Q: How can a small helical binder grip a surface that mixes oily methionines and leucines with histidines, asparagines and charged groups? The target is a bacterial DUF4287 domain-containing protein.

Target: MSSPEEMAQSMRNNMLEKTGKTSEEWQKVVSSLALEKHGQIVKHLKGEYSVTHGFANLIAHDFLNKNDTQELDLIAQQYEKKPELKPIYDAIISALSDLTDIDISPKKAYVSLRRNKQFALIQPSTKTRLDVGINMKDEPTTDRLEASGSFNGMVSHRVRLTDVAQVDDELMGWIKLAYEKA

Starting minibinder: SAEEELRDKFRELIELIRELIRTRRQLRHAGGDDAPELRVSIWVLRHEIRRVIREIRLVIWLNSN

Predicted structure:
């Protein structure tokens, strides 16, 4: 059964045939309009270019969410040569999905997790080790919850992960404690 | 002003919700050929609603003490 994401990709693949311009060409058209709202873009595409409603919705969505696409590209680049670490990252993000006020902010080498301030970061530090930096200034270290040391000056602690099974209640408890104090 | 920006974003949110409701009605009456585009549009509109909610929360956060 086709998911909405797969159907959307099929629409992008047929964009030239169905609308007369490629997805990339439509993005250039929309970028020149300086319109900021979904409904404004859709109305313009339908009125000025006779684009059907379904394609207009998809074009507007892709334009307004291009920063999300850039963020996915950064995350993909971090894990491109480290594919065994991506399930660890995905598990952490999934475990935080019920906390809707987290700003997931990808950088070149890591992903910053922010609320009012950064409370954690996720870094694929080697091909086989993913580091979670956690900002908990007053928390004592354990064997697993290490002082950050030279790892990253913006967080107080580090947890080293090599396997998705290590995304457990203990790790998530530390991350959520930092989240609550952010 | 933060007040004007919030009012504008709530307006946008309401319009997206109205469009989502209209699109769901269209899907209930759709023939087979129209259904995939309508399902993508519903998916798009849910993402757009989430985006606007995130923007509202950011405005509130930036303007809190």
């Amino acid at each position: 059964m086709s998911s909405p994401e797969e159907m959307a990709q099929s629409m992008r693949n047929n964009m030239l045939e169905k609308t007369g311009k490629t997805s990339e060409e439509w993005q250039k058209v929309v970028s020149s309009l300086a319109l900021e709202k979904h409904g404004q873009i859709v109305k313009h595409l339908k009125g000025e270019y006779s684009v059907t409603h379904g394609f207009a919705n998809l074009i507007a969505h892709d334009f307004l969410n291009k920063n999300d696409t850039q963020e996915l590209d950064l995350i993909a680049q971090q894990y491109e040569k480290k594919p065994e670490l991506k399930p660890i990252y995905d598990a952490i993000i999934s475990a935080l999905s019920d906390l809707t006020d987290i700003d997931i902010s990808p950088k070149k080498a890591y992903v910053s997790l922010r609320r009012n301030k950064q409370f954690a970061l996720i870094q694929p530090s080697t091909k086989t080790r993913l580091d979670v930096g956690i900002n908990m200034k007053d928390e004592p270290t354990t064997d697993r919850l290490e002082a950050s040391g030279s790892f990253n000056g913006m967080v107080s602690h580090r947890v080293r992960l090599t396997d998705v099974a290590q995304v457990d209640d203990e790790l998530m408890g530390w991350i959520k404690l930092a989240y609550e104090k952010a | 002003s933060a007040e004007e920006e919030l009012r504008d974003k709530f307006r946008e949110l309401i319009e997206l919700i109205r469009e989502l409701i209209r699109t769901r009605r269209q899907l209930r009456h759709a023939g087979g050929d129209d259904a995939p585009e309508l399902r993508v549009s519903i998916w798009v509109l849910r993402h757009e609603i989430r985006r606007v909610i995130r923007e509202i929360r950011l405005v509130i956060w930036l303007n809190s003490n």

A: It needs both nonpolar packing and polar pairing. The binder's second helix sets Val40 against target Met7, Ala8 and Met11, and Val44 against target Asn57, Leu58 and His61. Its first helix reaches target Lys37, His38 and His53. All structures and outcomes here are computed, not measured.

Q: Each variant builds on the best design so far, the parent. What do p.Val40Met and p.Glu48Ile do?

A: They rank far worse. On the second helix, Met40 reaches additional target residues, Gly54 and Leu58, while Ile48 loses glutamate's hydrogen bonds to target His61 and Asn65. The binder shifts, and either substitution could be responsible.

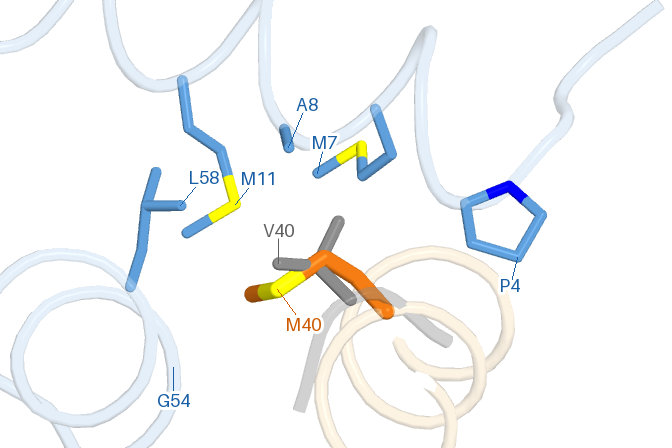
Binder p.Val40Met, old side chain gray and new orange, with target residues including Met7, Met11 and Leu58 in blue. These views use one predicted model apiece and draw its polar contacts as dashes; the text follows the consensus of the predictions, so the two can differ.

Q: And p.Glu12Asp with p.Glu48His?

A: The pair is expected to hurt greatly. In the parent, first-helix Glu12 rests against target Lys37, and Glu48 against target His38. The variant has no reliable placement, so its contacts are unknown.

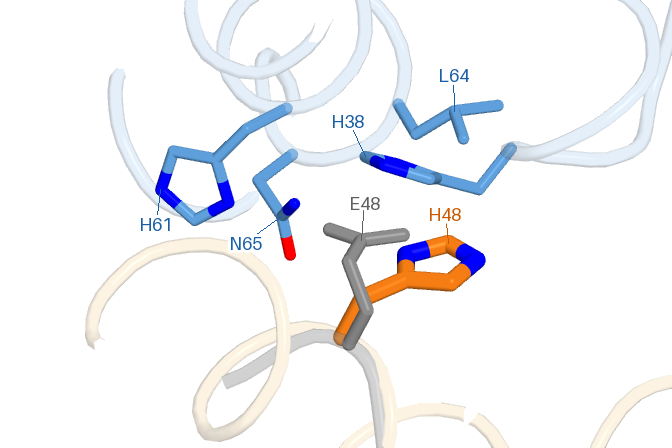
Binder p.Glu48His with target His38, His61, Leu64 and Asn65.

Q: What about p.Glu48His alone?

A: It also ranks far worse. Placement is again uncertain, so histidine suffices for the damage. Its rigid ring may fit poorly where flexible glutamate reaches target His61 and Asn65.

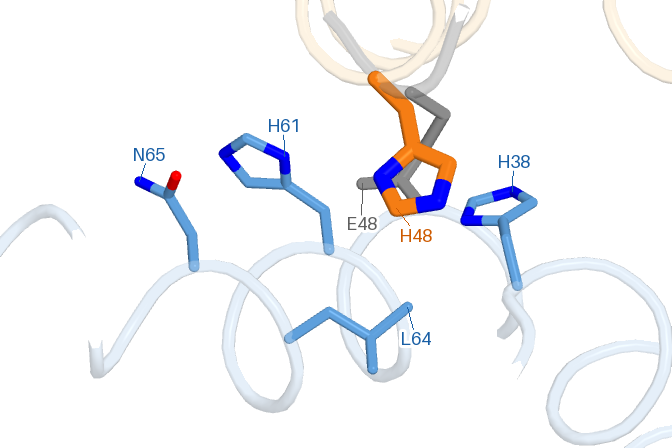
Binder p.Glu48His near target His38, His61 and Asn65.

Q: How do p.Asp8Glu and p.Leu45Thr fare?

A: They are predicted to destabilize the complex. Lengthening binder Asp8, on the first helix, preserves its charge but loses the salt bridge to target Lys37. Binder position 45 only grazes the target either way, so the lost bridge is a plausible, unproven cause.

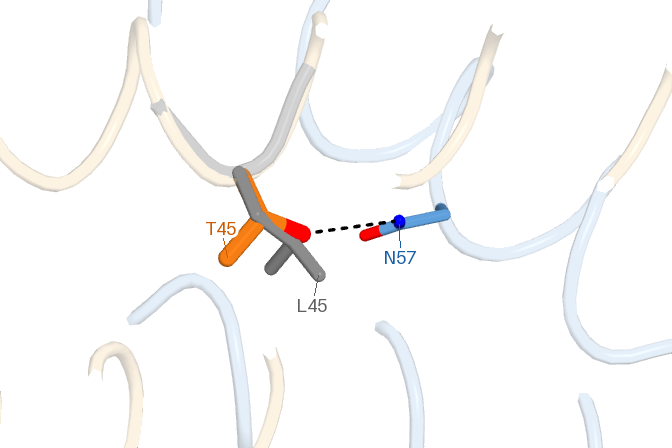
Binder p.Leu45Thr with target Asn57.

Q: What of p.Glu12Tyr plus p.Ser41Lys?

A: This variant is far less likely to bind, by the model. No dependable arrangement emerges. The binder's small Ser41 hydrogen-bonds to target Asn57, where lysine may be too long, but losing the acid beside target Lys37 could also matter.

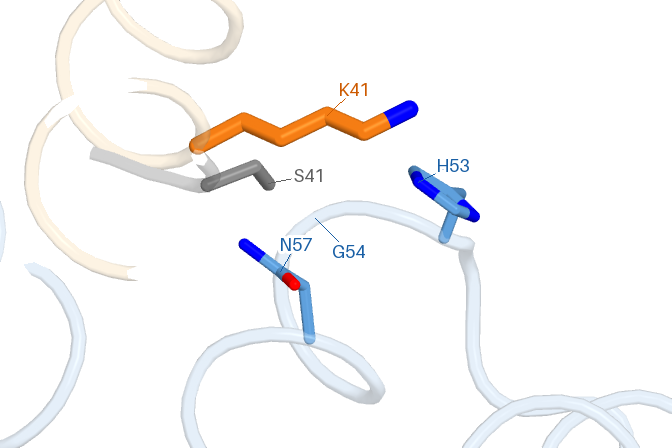
Binder p.Ser41Lys with target His53, Gly54 and Asn57.

Q: And p.Glu48Gly with p.Leu62Lys?

A: They rank better, and both pass into the new parent. Gly48 gives up glutamate's contacts, position 62 has no lasting contact before or after, and binder Trp43 gains packing against target His61. Removing bulk at 48 may let the helix settle, consistent with the histidine and isoleucine variants, though neither substitution is isolated.

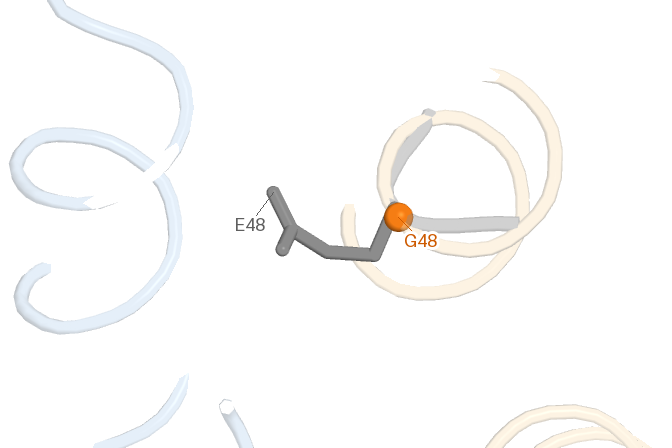
Binder p.Glu48Gly, with no target residue close enough to draw.

Q: What happens with p.Ser41Thr and p.Arg51Leu?

A: The ranking hardly moves, so the parent stays. Thr41 packs against target Asn57 instead of hydrogen-bonding, and Leu51 loses most of arginine's contact with target Leu64 and Asn65. The shifted binder gains a hydrogen bond from its Glu12 to the target His38 backbone, perhaps compensating.

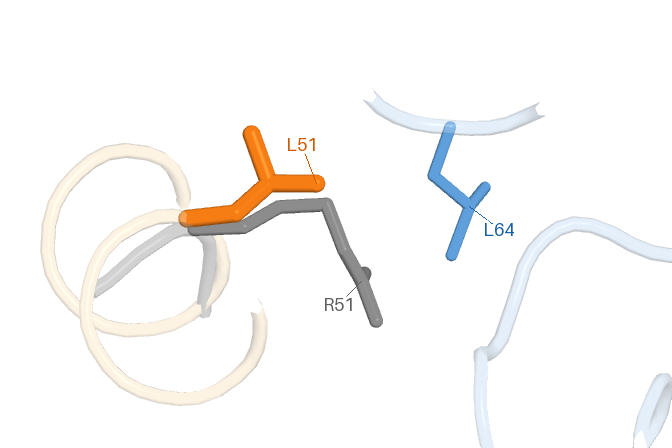
Binder p.Arg51Leu with target Leu64.

Q: And p.His47Glu?

A: Predicted affinity is about the same, and it is not kept. Either side chain lies against target His61 despite a shift in pose, suggesting that the binder needs no ring here.

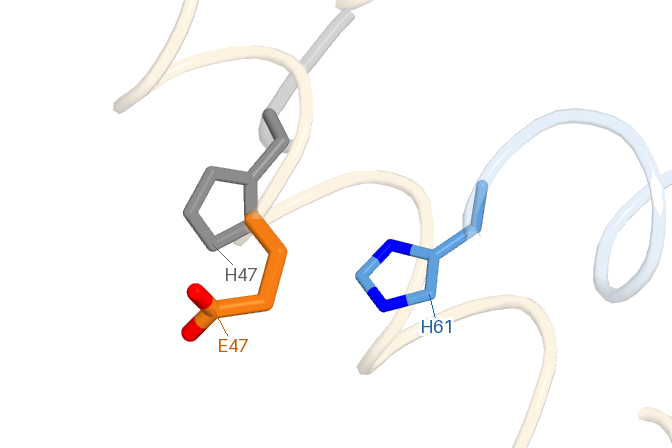
Binder p.His47Glu with target His61.

Q: What does p.Val44Phe do?

A: It is predicted to destabilize the complex severely. Val44 sits mid-interface against target Asn57, Leu58 and His61, and the variant cannot be placed with confidence. An aromatic ring probably overfills the space that valine occupies.

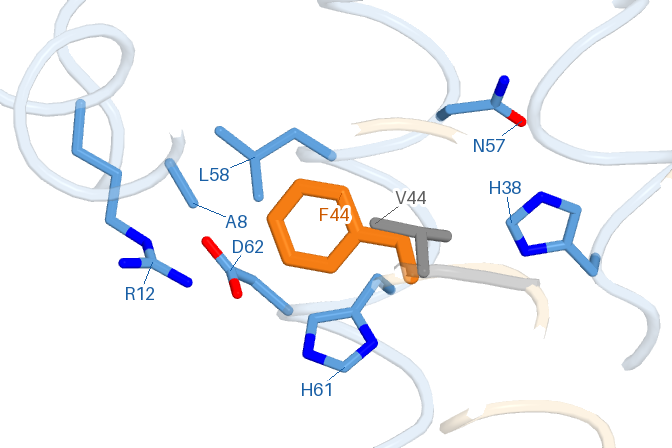
Binder p.Val44Phe with target residues including Asn57, Leu58 and His61.

Q: How about p.Leu16Pro with p.Arg39Phe?

A: They are expected to reduce affinity sharply. Pro16 loses leucine's packing against target His38, and Phe39 keeps target Met7 but loses Met1. The binder moves, breaking its salt bridge to target Lys37. Proline may distort the first helix, though its share is unclear.

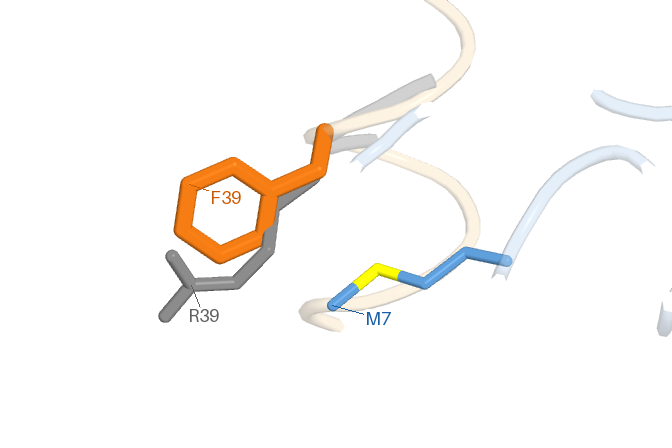
Binder p.Arg39Phe with target Met7.

Q: And p.Glu12Met with p.Glu37Gln?

A: That variant ranks far worse. The parent's glutamates lie against target Lys37 and Met11, respectively. Both charges disappear, but without a trustworthy pose, contacts cannot explain the drop.

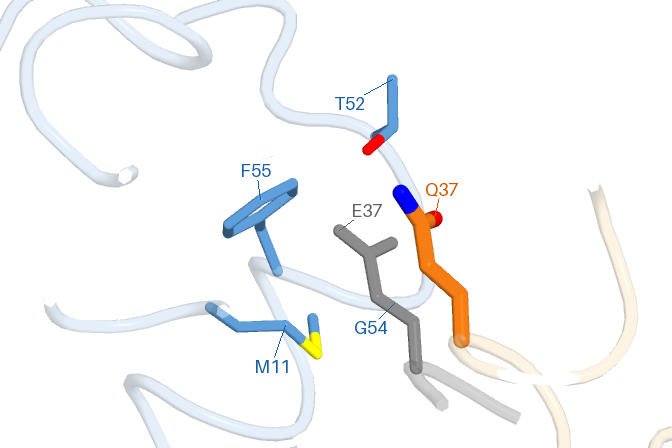
Binder p.Glu37Gln with target Met11, Gly54 and Phe55.

Q: What follows from p.Arg39Lys and p.Val40Asn?

A: Binding becomes much less likely, by the model. Lys39 loses target Met1 and Met7, Asn40 loses target Met11, and the shifted binder breaks the salt bridge from its Arg54 to target Asp68. A polar amide probably suits this oily patch poorly, although both substitutions may contribute.

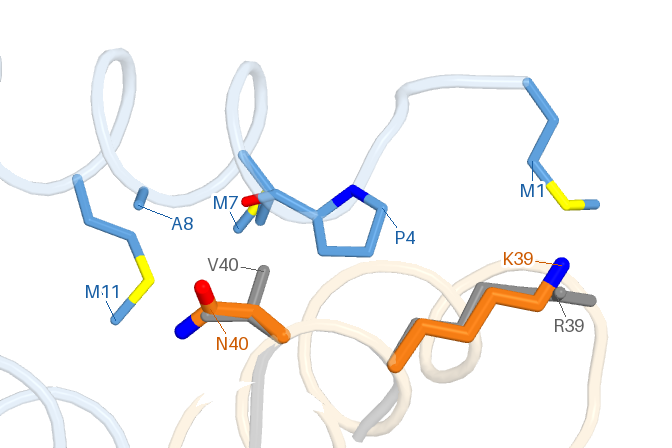
Binder p.Arg39Lys and p.Val40Asn with target Met1, Pro4, Met7, Ala8 and Met11.

Q: What about p.Leu45Tyr?

A: It is expected to enhance affinity and joins the parent. Leucine only brushes target His38, whereas tyrosine packs against target Asn57 and hydrogen-bonds to both it and His53. Its reach and hydroxyl appear to suit this polar patch, even as binder Val44 loses contact with target Leu58.

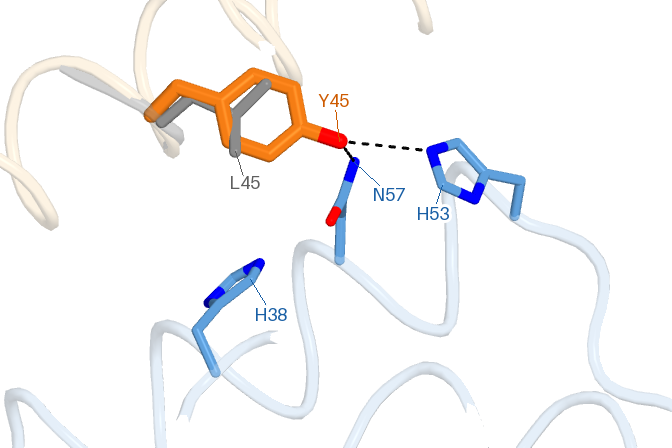
Binder p.Leu45Tyr with target His38, His53 and Asn57.

Q: And p.Leu58Phe?

A: It ranks about level with the parent and is not kept. Here, toward the end of the second helix, neither side chain makes lasting contact with the target.

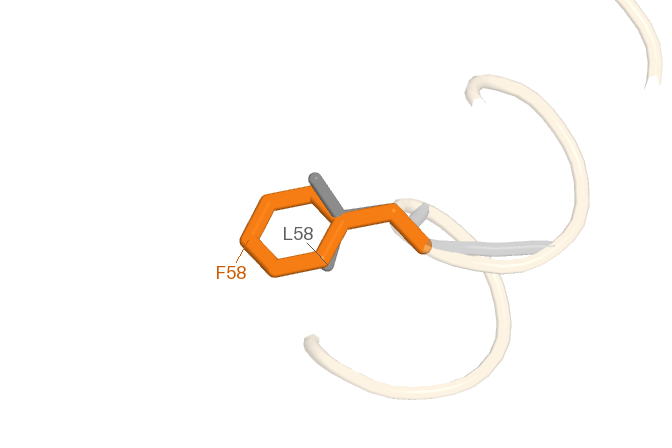
Binder p.Leu58Phe, with no target residue close enough to draw.

Q: How does p.Tyr45Ile fare?

A: It is expected to hurt, so tyrosine stays. Isoleucine loses the contacts with target His53 and Asn57, supporting the case for a long side chain with a polar tip. Binder Glu19 picks up a hydrogen bond to target His53, apparently too little to compensate.

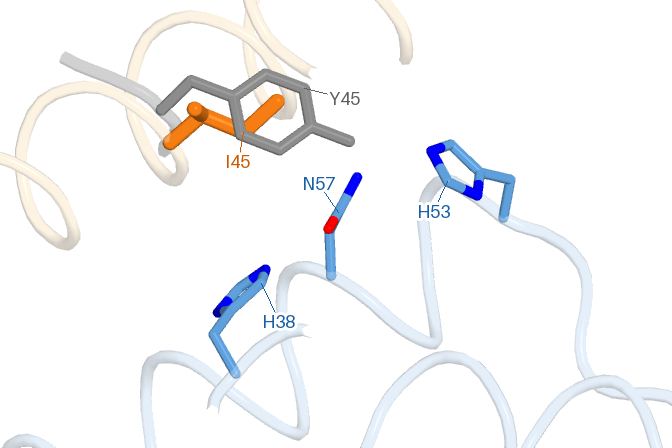
Binder p.Tyr45Ile with target His38, His53 and Asn57.

Q: What about p.Glu55Gln together with p.Leu58Phe?

A: The pair is predicted to stabilize the complex, and both are carried forward. The binder shifts, and two previously unengaged positions reach the target: Gln55 skims target Asp68, while Phe58 packs against target Leu72 and Leu74. Since Phe58 alone changes little, removing a negative charge near target Asp68 may let the ring approach those leucines. Whether Gln55 helps alone is unknown.

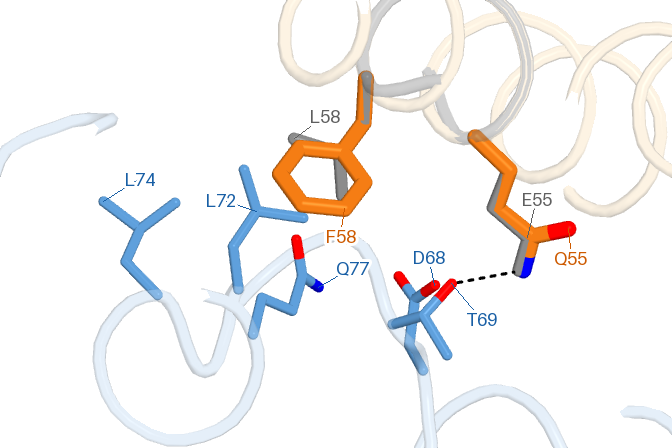
Binder p.Glu55Gln and p.Leu58Phe with target residues including Asp68, Leu72 and Leu74.

Q: And p.Asp8Ser with p.Arg24Gln?

A: Expected affinity is essentially unchanged, and the parent stays. Ser8 replaces the salt bridge to target Lys37 with a hydrogen bond, which may be an adequate exchange. Binder position 24 has no lasting contact either way.

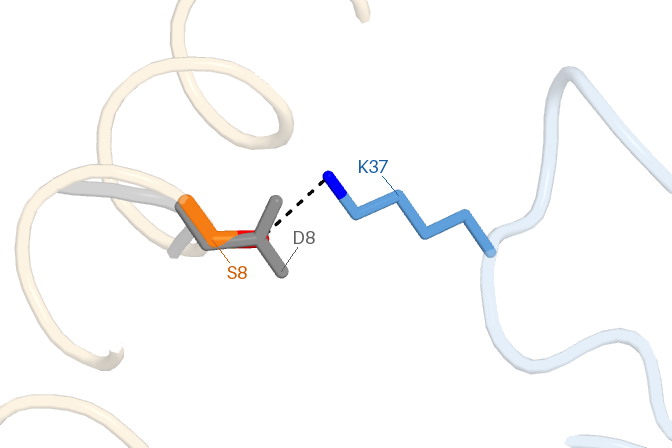
Binder p.Asp8Ser with target Lys37.

Q: Which design ranks best overall?

A: The one carrying p.Leu45Tyr, p.Glu48Gly, p.Glu55Gln, p.Leu58Phe and p.Leu62Lys. It ranks far better than the start, with a confidently predicted interface.

Its sequence: SAEEELRDKFRELIELIRELIRTRRQLRHAGGDDAPELRVSIWVYRHGIRRVIRQIRFVIWKNSN

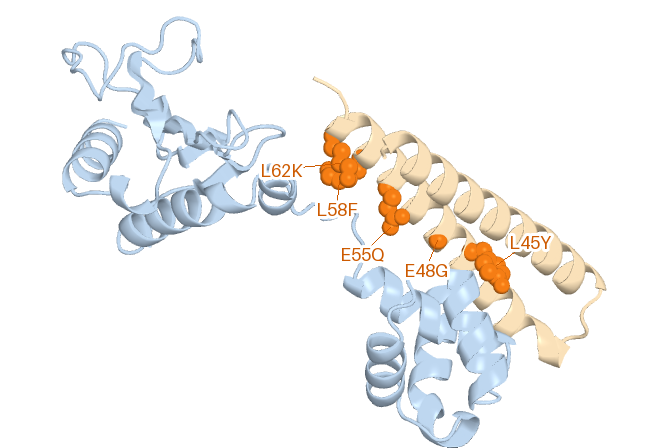
The final complex, with target pale blue, binder pale orange and side chains that differ from the start as orange spheres.

Q: What does this target want from a binder?

A: The predictions favor compact nonpolar side chains at binder positions 40 and 44, facing the target's methionine patch and His61, with binder Trp43 packing alongside. They favor tyrosine at 45 for target His53 and Asn57, and a small hydroxyl-bearing residue at 41. On evidence from paired substitutions, they also favor glycine at binder position 48, and neutral Gln55 with Phe58 for target Leu72 and Leu74. Supporting contacts come from binder Arg39 and Arg54, and from a first helix offering a short polar residue at 8, Glu12 and Leu16.

They disfavor phenylalanine at binder position 44, histidine at 48 and isoleucine at 45. Less certainly, because other substitutions accompany them, they argue against methionine or asparagine at 40, lysine at 41, proline at 16 and replacing Glu12.